Mutating a nanobody against cyanobacterial gluconokinase

Target, gluconokinase from Cyanophyceae (possibly one domain of it): MIIIVLGVAGSGKSTIAKALADANHCQYIDADDFHSDANKAKISEGKPLTDEDRRPWLETLHALIRHWLDTNQTTVLACSALKYRYRLALSDNDPAVKFVYLKGSYALIAKRLRERQAHFAKVDLLKSQFETLEEPTPDEAIQIDIDIETDVDSIVRDINAAI

Starting nanobody: EVQLLESGGGEVQPGGSLRLSCAASGFTVSRDIMSWYRQAPGKQREWVSTITPDGTTLYAESVKGRFTISRDNAKNTLYLQMSSLRAEDTAVYYCAKIEYRRDGDRRTTRTYWGQGTLVTVKP

The predicted pose of the binder on its target:
């Protein structure tokens, strides 16, 4: 089984994904580690990635997801996966790929980023990500409302109850 | 046609180092996703490290900072430099080539495996 924790920058994807992997005694992967150096530079500058920028990144992730499924490697992956076609490229509609959506308001996440002394570039990236975001439906993803629930252990328990 | 031959395994003391090699034939290592996996006795095979065609390197959390994946394109060979070895690193290490395939309406992967090389970290 592959569990993909998705949301915009500042939603807590990495924190929740690490905690979920620890609770399930399985591997944790950050999808952003798979970006080329050129893509990482764009991200650090707060510049949005194009679909062309994402294509080789999504292909690499999909190849590894298929391989981990074929070798029974339970994996929790932190990945923004903001568009439906990105989620489809990762999952290929395989029911063994589960999505968890960390749903948060722009106001909450922008506040979190400012409190962490984020630069203008990070706030611009957040705005771009919300403009890009095609919210998964409850049928597509387990919904976690981070405006309501902020306790990591509670979120992990809710995710484990729903998978 | 596709062949992967691992070598460089052996016994080592805790804190020691080894370099594993994977000689490849039938394809060009720089054009494919190449990975190292390992399998300890009685456990499932686990991912260790990946190098992508563009040279991006990735590591499992358990080996970050201790292991380095690399390739020599002239020798068509994949490497894993292992340092600060621990007892939990004892496993058979496998070289893997991961290939995309089209299978009807779905894209699938095919994995080509080497025979493996044993690494034993003594207690």
């Amino acid at each position: 089984m592959i569990i993909i924790v998705l949301g915009v920058a500042g939603s807590g994807k990495s924190t929740i994904a690490k905690a979920l992997a620890d609770a399930n005694h399985c591997q944790y992967i950050d999808a952003d580690d798979f970006h080329s150096d050129a893509n990482k530079a764009k991200i650090s500058e707060g510049k949005p990635l194009t679909d062309e920028d994402r294509r080789p990144w999504l292909e690499t992730l999909h190849a590894l997801i298929r391989h981990w499924l074929d070798t029974n490697q339970t994996t929790v992956l932190a990945c923004s996966a903001l568009k439906y076609r990105y989620r489809l490229a990762l999952s290929d509609n395989d029911p063994a790929v589960k999505f968890v959506y960390l749903k948060g308001s722009y106001a909450l996440i922008a506040k979190r980023l400012r409190e962490r002394q984020a630069h203008f570039a990070k706030v611009d990236l957040l705005k771009s990500q919300f403009e890009t975001l095609e919210e998964p439906t409850p049928d597509e993803a387990i919904q976690i409302d981070i405006d309501i629930e902020t306790d990591v252990d509670s979120i992990v328990r809710d995710i484990n109850a729903a998978i | 046609e596709v062949q992967l031959l691992e070598s460089g395994g052996g016994e080592v003391q805790p804190g020691g180092s080894l370099r594993l090699s994977c000689a490849a034939s039938g394809f060009t290592v720089s054009r494919d996703i190449m990975s190292w996996y390992r399998q300890a006795p009685g456990k499932q095979r686990e991912w260790v490290s990946t190098i992508t065609p563009d040279g991006t390197t990735l590591y499992a959390e358990s080996v970050k900072g201790r292991f380095t994946i690399s390739r020599d394109n002239a020798k068509n060979t994949l490497y894993l430099q292992m340092s600060s070895l621990r007892a939990e690193d004892t496993a058979v290490y496998y070289c893997a080539k991961i290939e995309y395939r089209r299978d009807g309406d779905r894209r699938t992967t095919r994995t080509y495996w080497g025979q493996g090389t044993l690494v034993t970290v003594k207690p």

The site centres on a target helix carrying His62, Ala63, Arg66, His67 and Asp70, with a neighbouring patch at Asp33 and Phe34. The binder meets the helix mainly through its CDR3 loop and framework, and the patch through CDR2 and framework Lys64. Numbering is sequential along each chain, rather than by an antibody scheme, and mutated positions always belong to the binder. All structures and binding effects here come from computation, not measurement.

1. Problem: Assess whether L58K/R107S/T111A damages binding to the target. Solution: It does; predicted binding suffers greatly. In the starting binder, Leu58 rests against target Asp33 and Phe34, Thr111 hydrogen-bonds to target His67, and Arg107 only grazes the surface. The variant cannot be placed reliably. A charge beside an aromatic ring or the lost threonine hydroxyl could be responsible, but neither is tested alone.

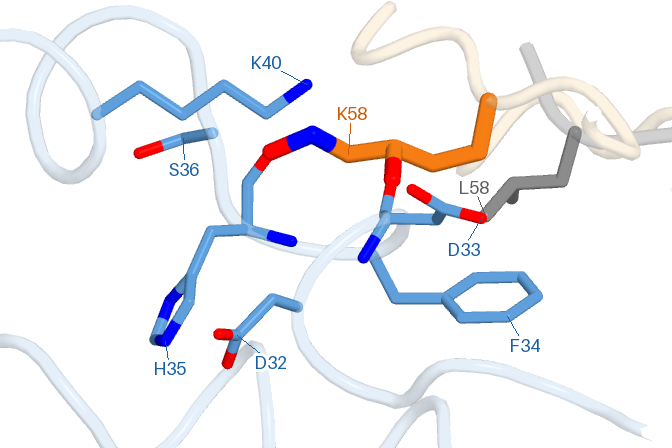
L58K near target Asp33 and Phe34, with the old side chain in gray, the new one in orange and target residues in blue. Throughout, dashed lines are the polar contacts of just the one model drawn; the description keeps to bonds found in a majority of the models.

2. Problem: Could you say whether the binder attaches better after R31N? Solution: No, it is predicted to attach about as before. Neither arginine nor asparagine at this CDR1 position keeps a contact with the target, which probably explains the indifference. The mutation is not kept.

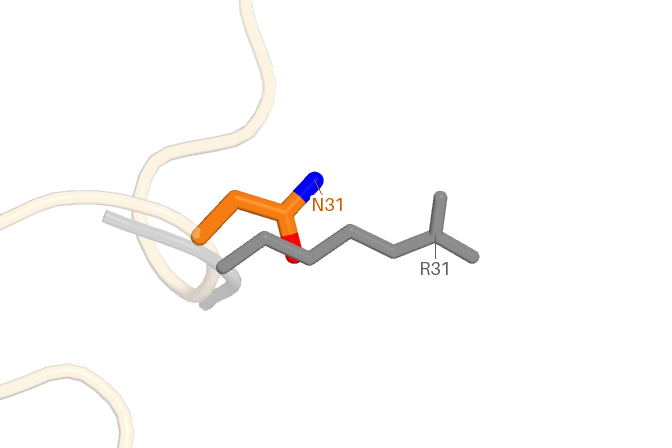
R31N, with no target residue near enough to draw.

3. Problem: Is complex formation favoured or disfavoured by R31N/T109Y? Solution: Disfavoured, in the prediction. Thr109 in CDR3 sits against target Ala63 and Arg66, and the variant has no dependable binding geometry. Since R31N alone is neutral, suspicion falls on the tyrosine, whose ring may fit poorly in these surroundings.

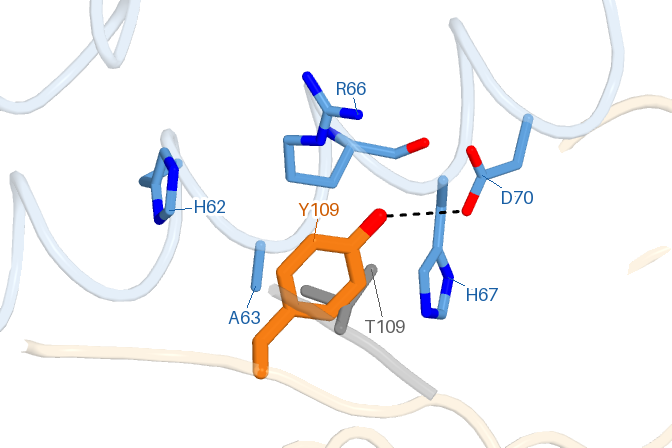
T109Y beside target Ala63, Arg66 and His67.

4. Problem: Assess whether T109Y alone damages binding. Solution: It does; modelled binding suffers severely. Threonine's fit against target Ala63 and Arg66 gives way to no clear arrangement. Tyrosine is therefore unfavourable in the starting design, although the contacts do not explain why the loss is smaller alongside R31N.

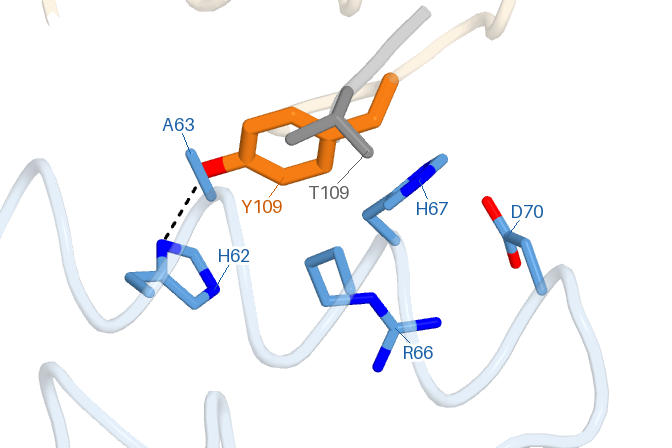
T109Y among target His62, Ala63, Arg66 and Asp70.

5. Problem: Does the binder attach better after I33N/Y100H? Solution: No, it is predicted to attach far less well, and its placement becomes uncertain. Ile33 in CDR1 originally touches target Thr60, while Tyr100 in CDR3 lies against target Glu59 and Ala63 and hydrogen-bonds to that glutamate's backbone. Asparagine offers less nonpolar surface and histidine has a shorter reach, so either could contribute.

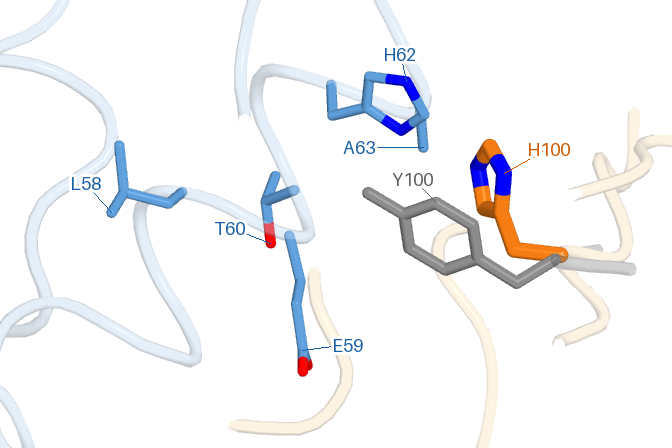
Y100H, overlaid on the earlier design's pose, near target Glu59 and Ala63.

6. Problem: Is complex formation favoured or disfavoured by R107H? Solution: Neither; computed formation is essentially unaffected. Arg107 in CDR3 skims target Glu59, His62, Ala89 and Asp92. Histidine settles against target His62, and binder Thr109 gains a hydrogen bond to target Asp70, yet these contacts bring no clear benefit. The starting design remains the best design so far.

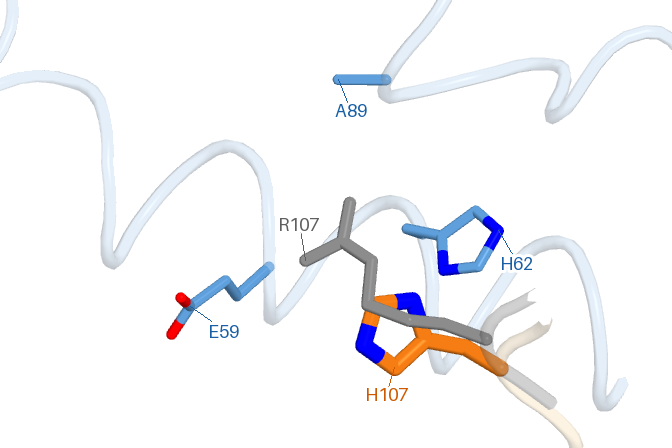
R107H near target Glu59, His62 and Ala89.

7. Problem: Assess whether P53D/I98F/T109Y damages binding. Solution: It doesn't; predicted binding improves, and all three mutations are carried forward. In CDR3, Ile98 touches only target His67, whereas the broader Phe98 spans target Ala63, Arg66 and His67. Tyr109 keeps threonine's contact with target Arg66 and trades Ala63 for packing and a hydrogen bond with His62. Position 53 in CDR2 has no lasting contact before or after. Binder Ile33 leaves target Thr60, and binder Tyr100 stops packing against target Glu59. Because T109Y alone is harmful, its effect appears to depend on context; perhaps Phe98 seats the loop so that the tyrosine fits.

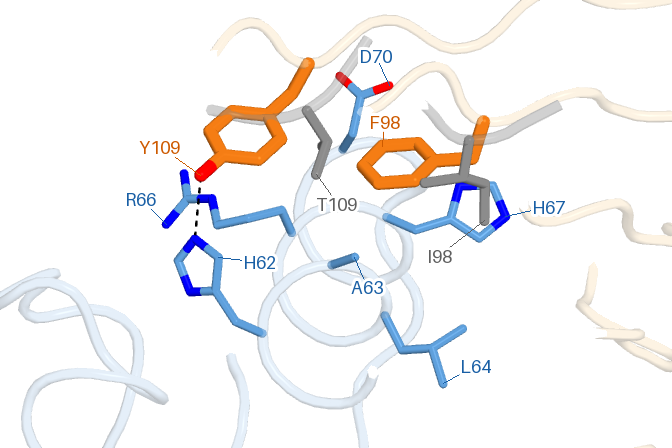
T109Y and I98F beside target His62, Ala63, Arg66 and His67.

8. Problem: Could you say whether the binder attaches better after L58M/R102K/T111Q? Solution: No, predicted attachment is much poorer, with no trustworthy pose. In the best design so far, Leu58 meets target Asp33 and Phe34, and Thr111 hydrogen-bonds to target His67 and Asp70. Longer, more flexible replacements may spoil either fit. Arg102 in CDR3, lacking a stable contact, is a less likely cause.

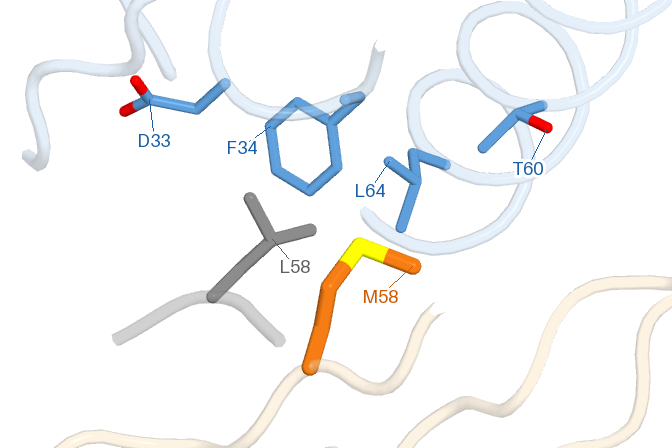
L58M near target Asp33, Phe34 and Leu64.

9. Problem: Is complex formation favoured or disfavoured by T56I/F98I? Solution: Strongly disfavoured, by computation. Beforehand, Thr56 in CDR2 touches target Phe34, and Phe98 covers target Ala63, Arg66 and His67; afterwards, no contacts can be assigned with confidence. Losing the ring is a plausible cause, though this variant cannot separate the two mutations.

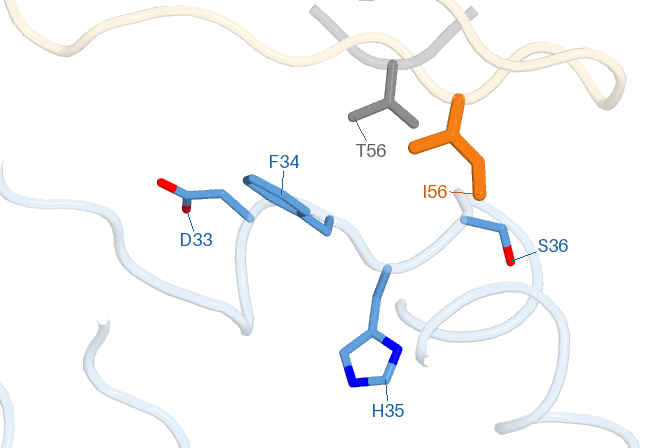
T56I beside target Asp33 and Phe34.

10. Problem: Assess whether L58Y/T111Y damages binding. Solution: It does; expected binding falls sharply, and no settled complex emerges. Large rings replace both the leucine against target Asp33 and Phe34 and the threonine bonded to target His67 and Asp70. Crowding is possible at either place, and tyrosine's hydroxyl probably lies too far out to stand in for threonine's.

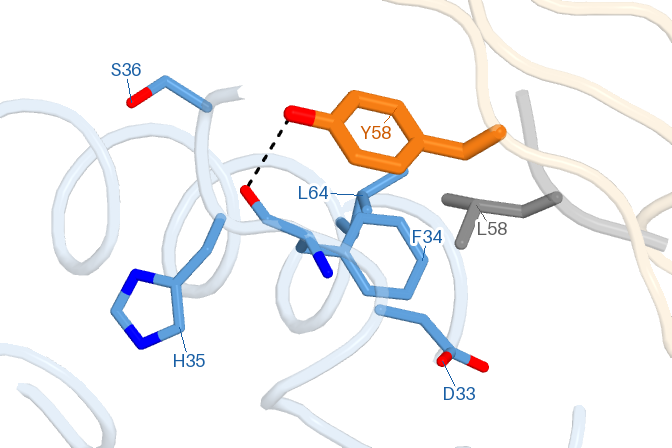
L58Y near target Asp33, Phe34 and Leu64.

11. Problem: Does the binder attach better after T56I/F98I/R107Y? Solution: No, it is modelled to attach far less well, without a reliable orientation. Besides repeating the mutations of variant 9, this one replaces Arg107, which now hydrogen-bonds to target His62. An aromatic ring at 107 apparently does not make up for the changes at 56 and 98.

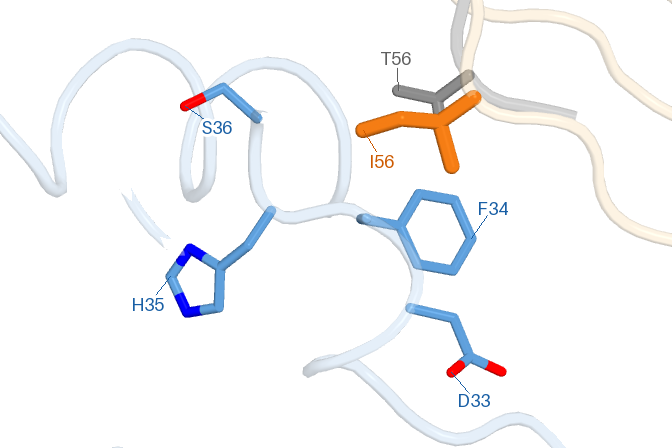
T56I near target Phe34, His35 and Ser36.

12. Problem: Is complex formation favoured or disfavoured by F98I/R102E? Solution: Heavily disfavoured in the prediction, which leaves the pose unresolved. Arg102 has no regular partner on the target, so the loss of Phe98 from target Ala63, Arg66 and His67 is the simpler explanation. An effect of reversing the charge at 102 cannot be excluded.

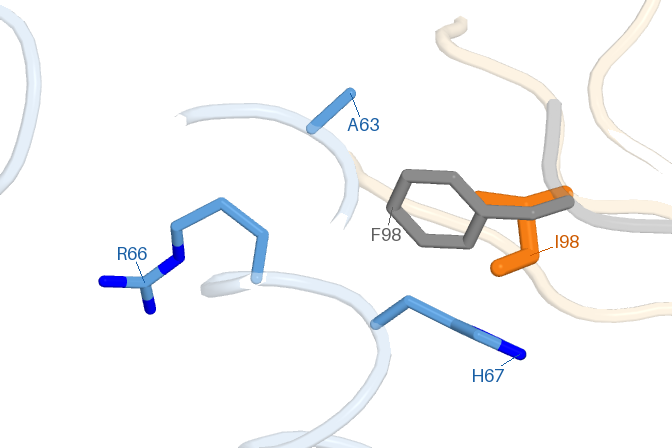
F98I, overlaid on the earlier design's pose, beside target Ala63, Arg66 and His67.

13. Problem: Assess whether T56N/F98N/R102K damages binding. Solution: It does; computed binding suffers badly, and the new contacts are uncertain. Asparagine replaces both the threonine touching target Phe34 and the phenylalanine lying along the target helix. A small polar amide is probably a poor substitute for such packing, whereas R102K preserves the charge at a position without steady contacts.

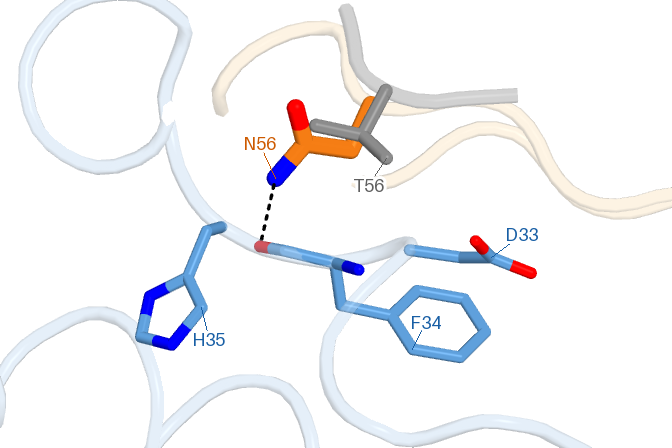
T56N beside target Asp33, Phe34 and His35.

14. Problem: Could you say whether the binder attaches better after D54N/L58F/R102N? Solution: No, predicted attachment is far weaker, with no convincing placement. Asp54 in CDR2 merely brushes target Ser36 and Arg102 holds no contact, which points to Leu58, against target Asp33 and Phe34. Phenylalanine is also hydrophobic, so shape may matter here, although two charges disappear at the same time.

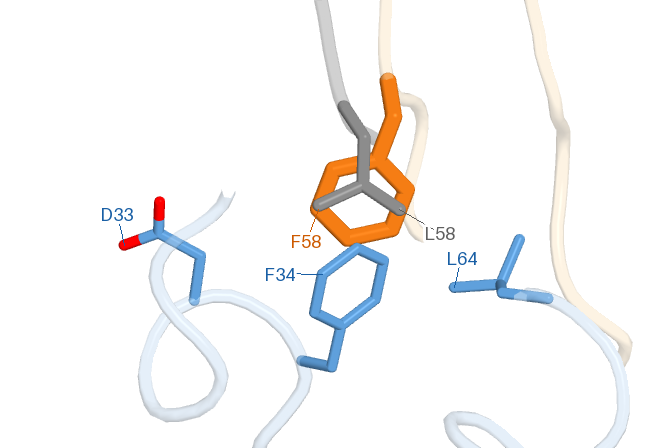
L58F near target Asp33, Phe34 and Leu64.

15. Problem: Is complex formation favoured or disfavoured by F98I/Y109T? Solution: Greatly disfavoured, as modelled. The rings that together cover target His62, Ala63, Arg66 and His67 are gone, and no firm pose remains. This variant is the starting design plus P53D, so that mutation alone does not seem to explain the gain in variant 7, still the best design so far.

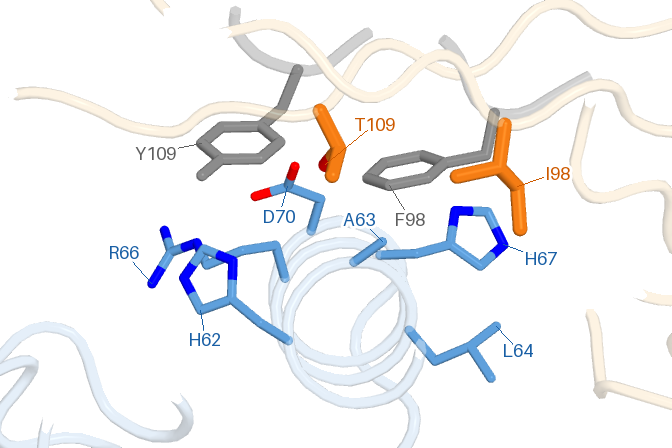
Y109T and F98I beside target His62, Ala63, Arg66 and His67.

16. Problem: Assess whether R107K damages binding. Solution: It doesn't; predicted binding improves, and the mutation is kept. Arginine's hydrogen bond to target His62 gives way to a salt bridge between lysine and target Asp92, while binder Thr111 gains a backbone hydrogen bond with target Asp70. Arginine and lysine are both positive, so the benefit probably comes from where lysine's compact tip places the charge.

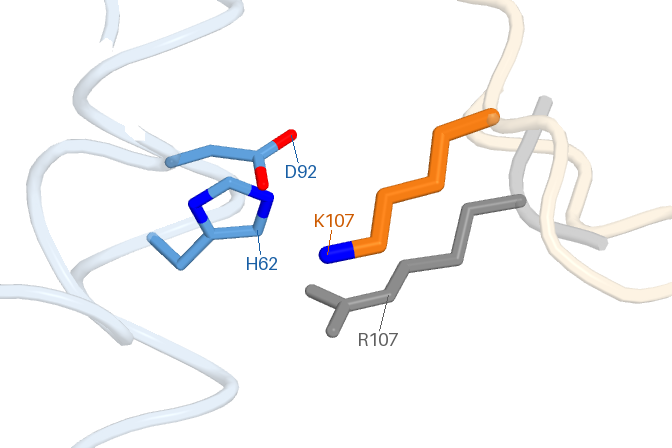
R107K with target His62 and Asp92.

17. Problem: With Lys107 in place, does the binder attach better after F98I/Y109T? Solution: No, it is expected to attach far less well and cannot be positioned reliably. The mutations remove Phe98 from target Ala63, Arg66 and His67, and Tyr109 from its remaining partner, target Arg66. Lysine at 107 apparently cannot compensate for that packing.

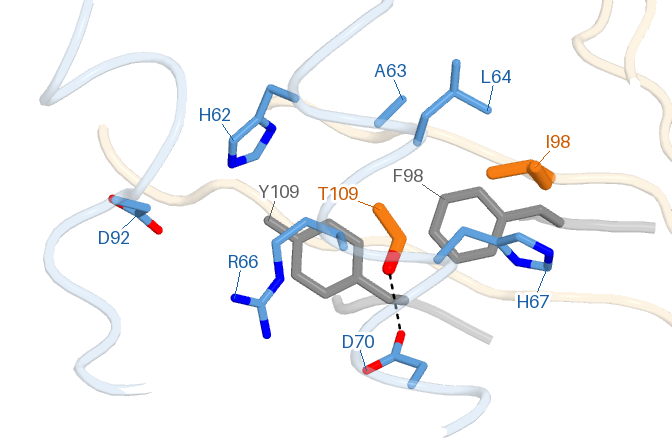
Y109T and F98I with target Ala63, Arg66, His67 and Asp92.

18. Problem: Is complex formation favoured or disfavoured by T56I/Y109Q? Solution: Favoured, in the prediction, and both mutations are kept. Ile56 preserves threonine's contact with target Phe34 using a more hydrophobic side chain, while Gln109 replaces tyrosine's packing against target Arg66 with a hydrogen bond. Binder Phe98 now reaches target Asp70, and binder Tyr100 reaches target Arg66. Binder Ile33, Thr52 and Leu58 lose contact with target Ala63, Thr60 and Leu64, respectively. Neither mutation can be credited alone, but the result suggests that earlier losses involving T56I or Y109T owe more to the accompanying F98I.

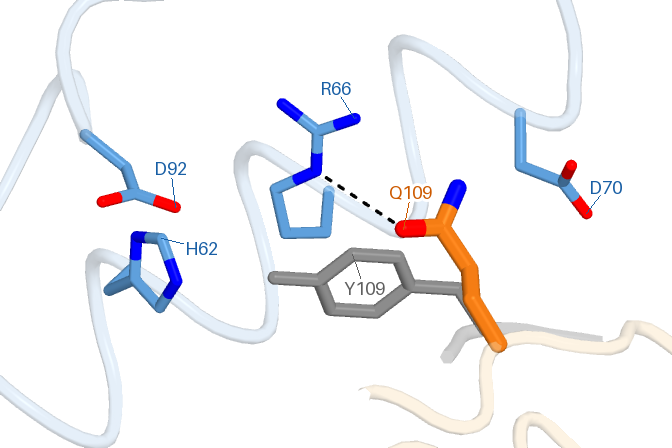
Y109Q near target His62, Arg66 and Asp70.

Variant 18, carrying P53D/T56I/I98F/R107K/T109Q relative to the start, is the best design overall. Its interface is modelled with confidence, and its predicted binding is far better than the starting design's.

Final sequence: EVQLLESGGGEVQPGGSLRLSCAASGFTVSRDIMSWYRQAPGKQREWVSTITDDGITLYAESVKGRFTISRDNAKNTLYLQMSSLRAEDTAVYYCAKFEYRRDGDRKTQRTYWGQGTLVTVKP

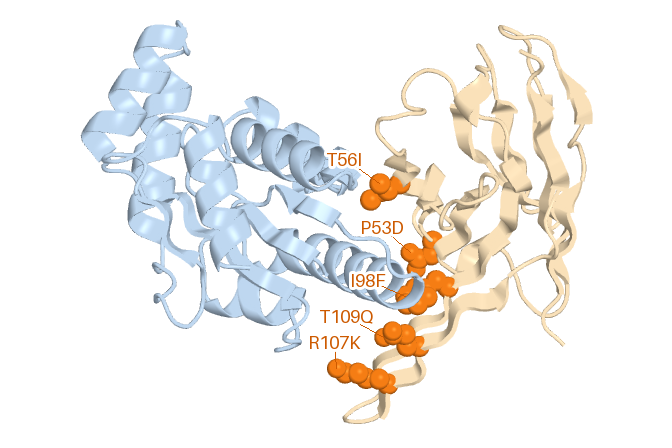
The whole final complex, with the target in pale blue, the binder in pale orange and side chains that differ from the start as orange spheres.

The predictions favour a binder that covers the target helix with aromatic rings and surrounds them with well-placed polar groups. Binder Phe98 lies against target Arg66, His67 and Asp70, and binder Tyr100 against target His62, Ala63 and Arg66. Around them, binder Lys107, Gln109 and Thr111 bond to target Asp92, Arg66 and Asp70, respectively. At target Phe34, the preferred design offers the branched hydrophobic side chains Ile56 and Leu58. Binder framework residues Tyr37, Arg45, Trp47, Lys64 and Trp113 also support the modelled interface, but no alternatives to them are tested.

The predictions disfavour shrinking binder Phe98, or introducing tyrosine at 109 while isoleucine occupies 98. They also caution against replacing Leu58, Thr111 or the Ile33 and Tyr100 pair, although that evidence comes only from combined mutations.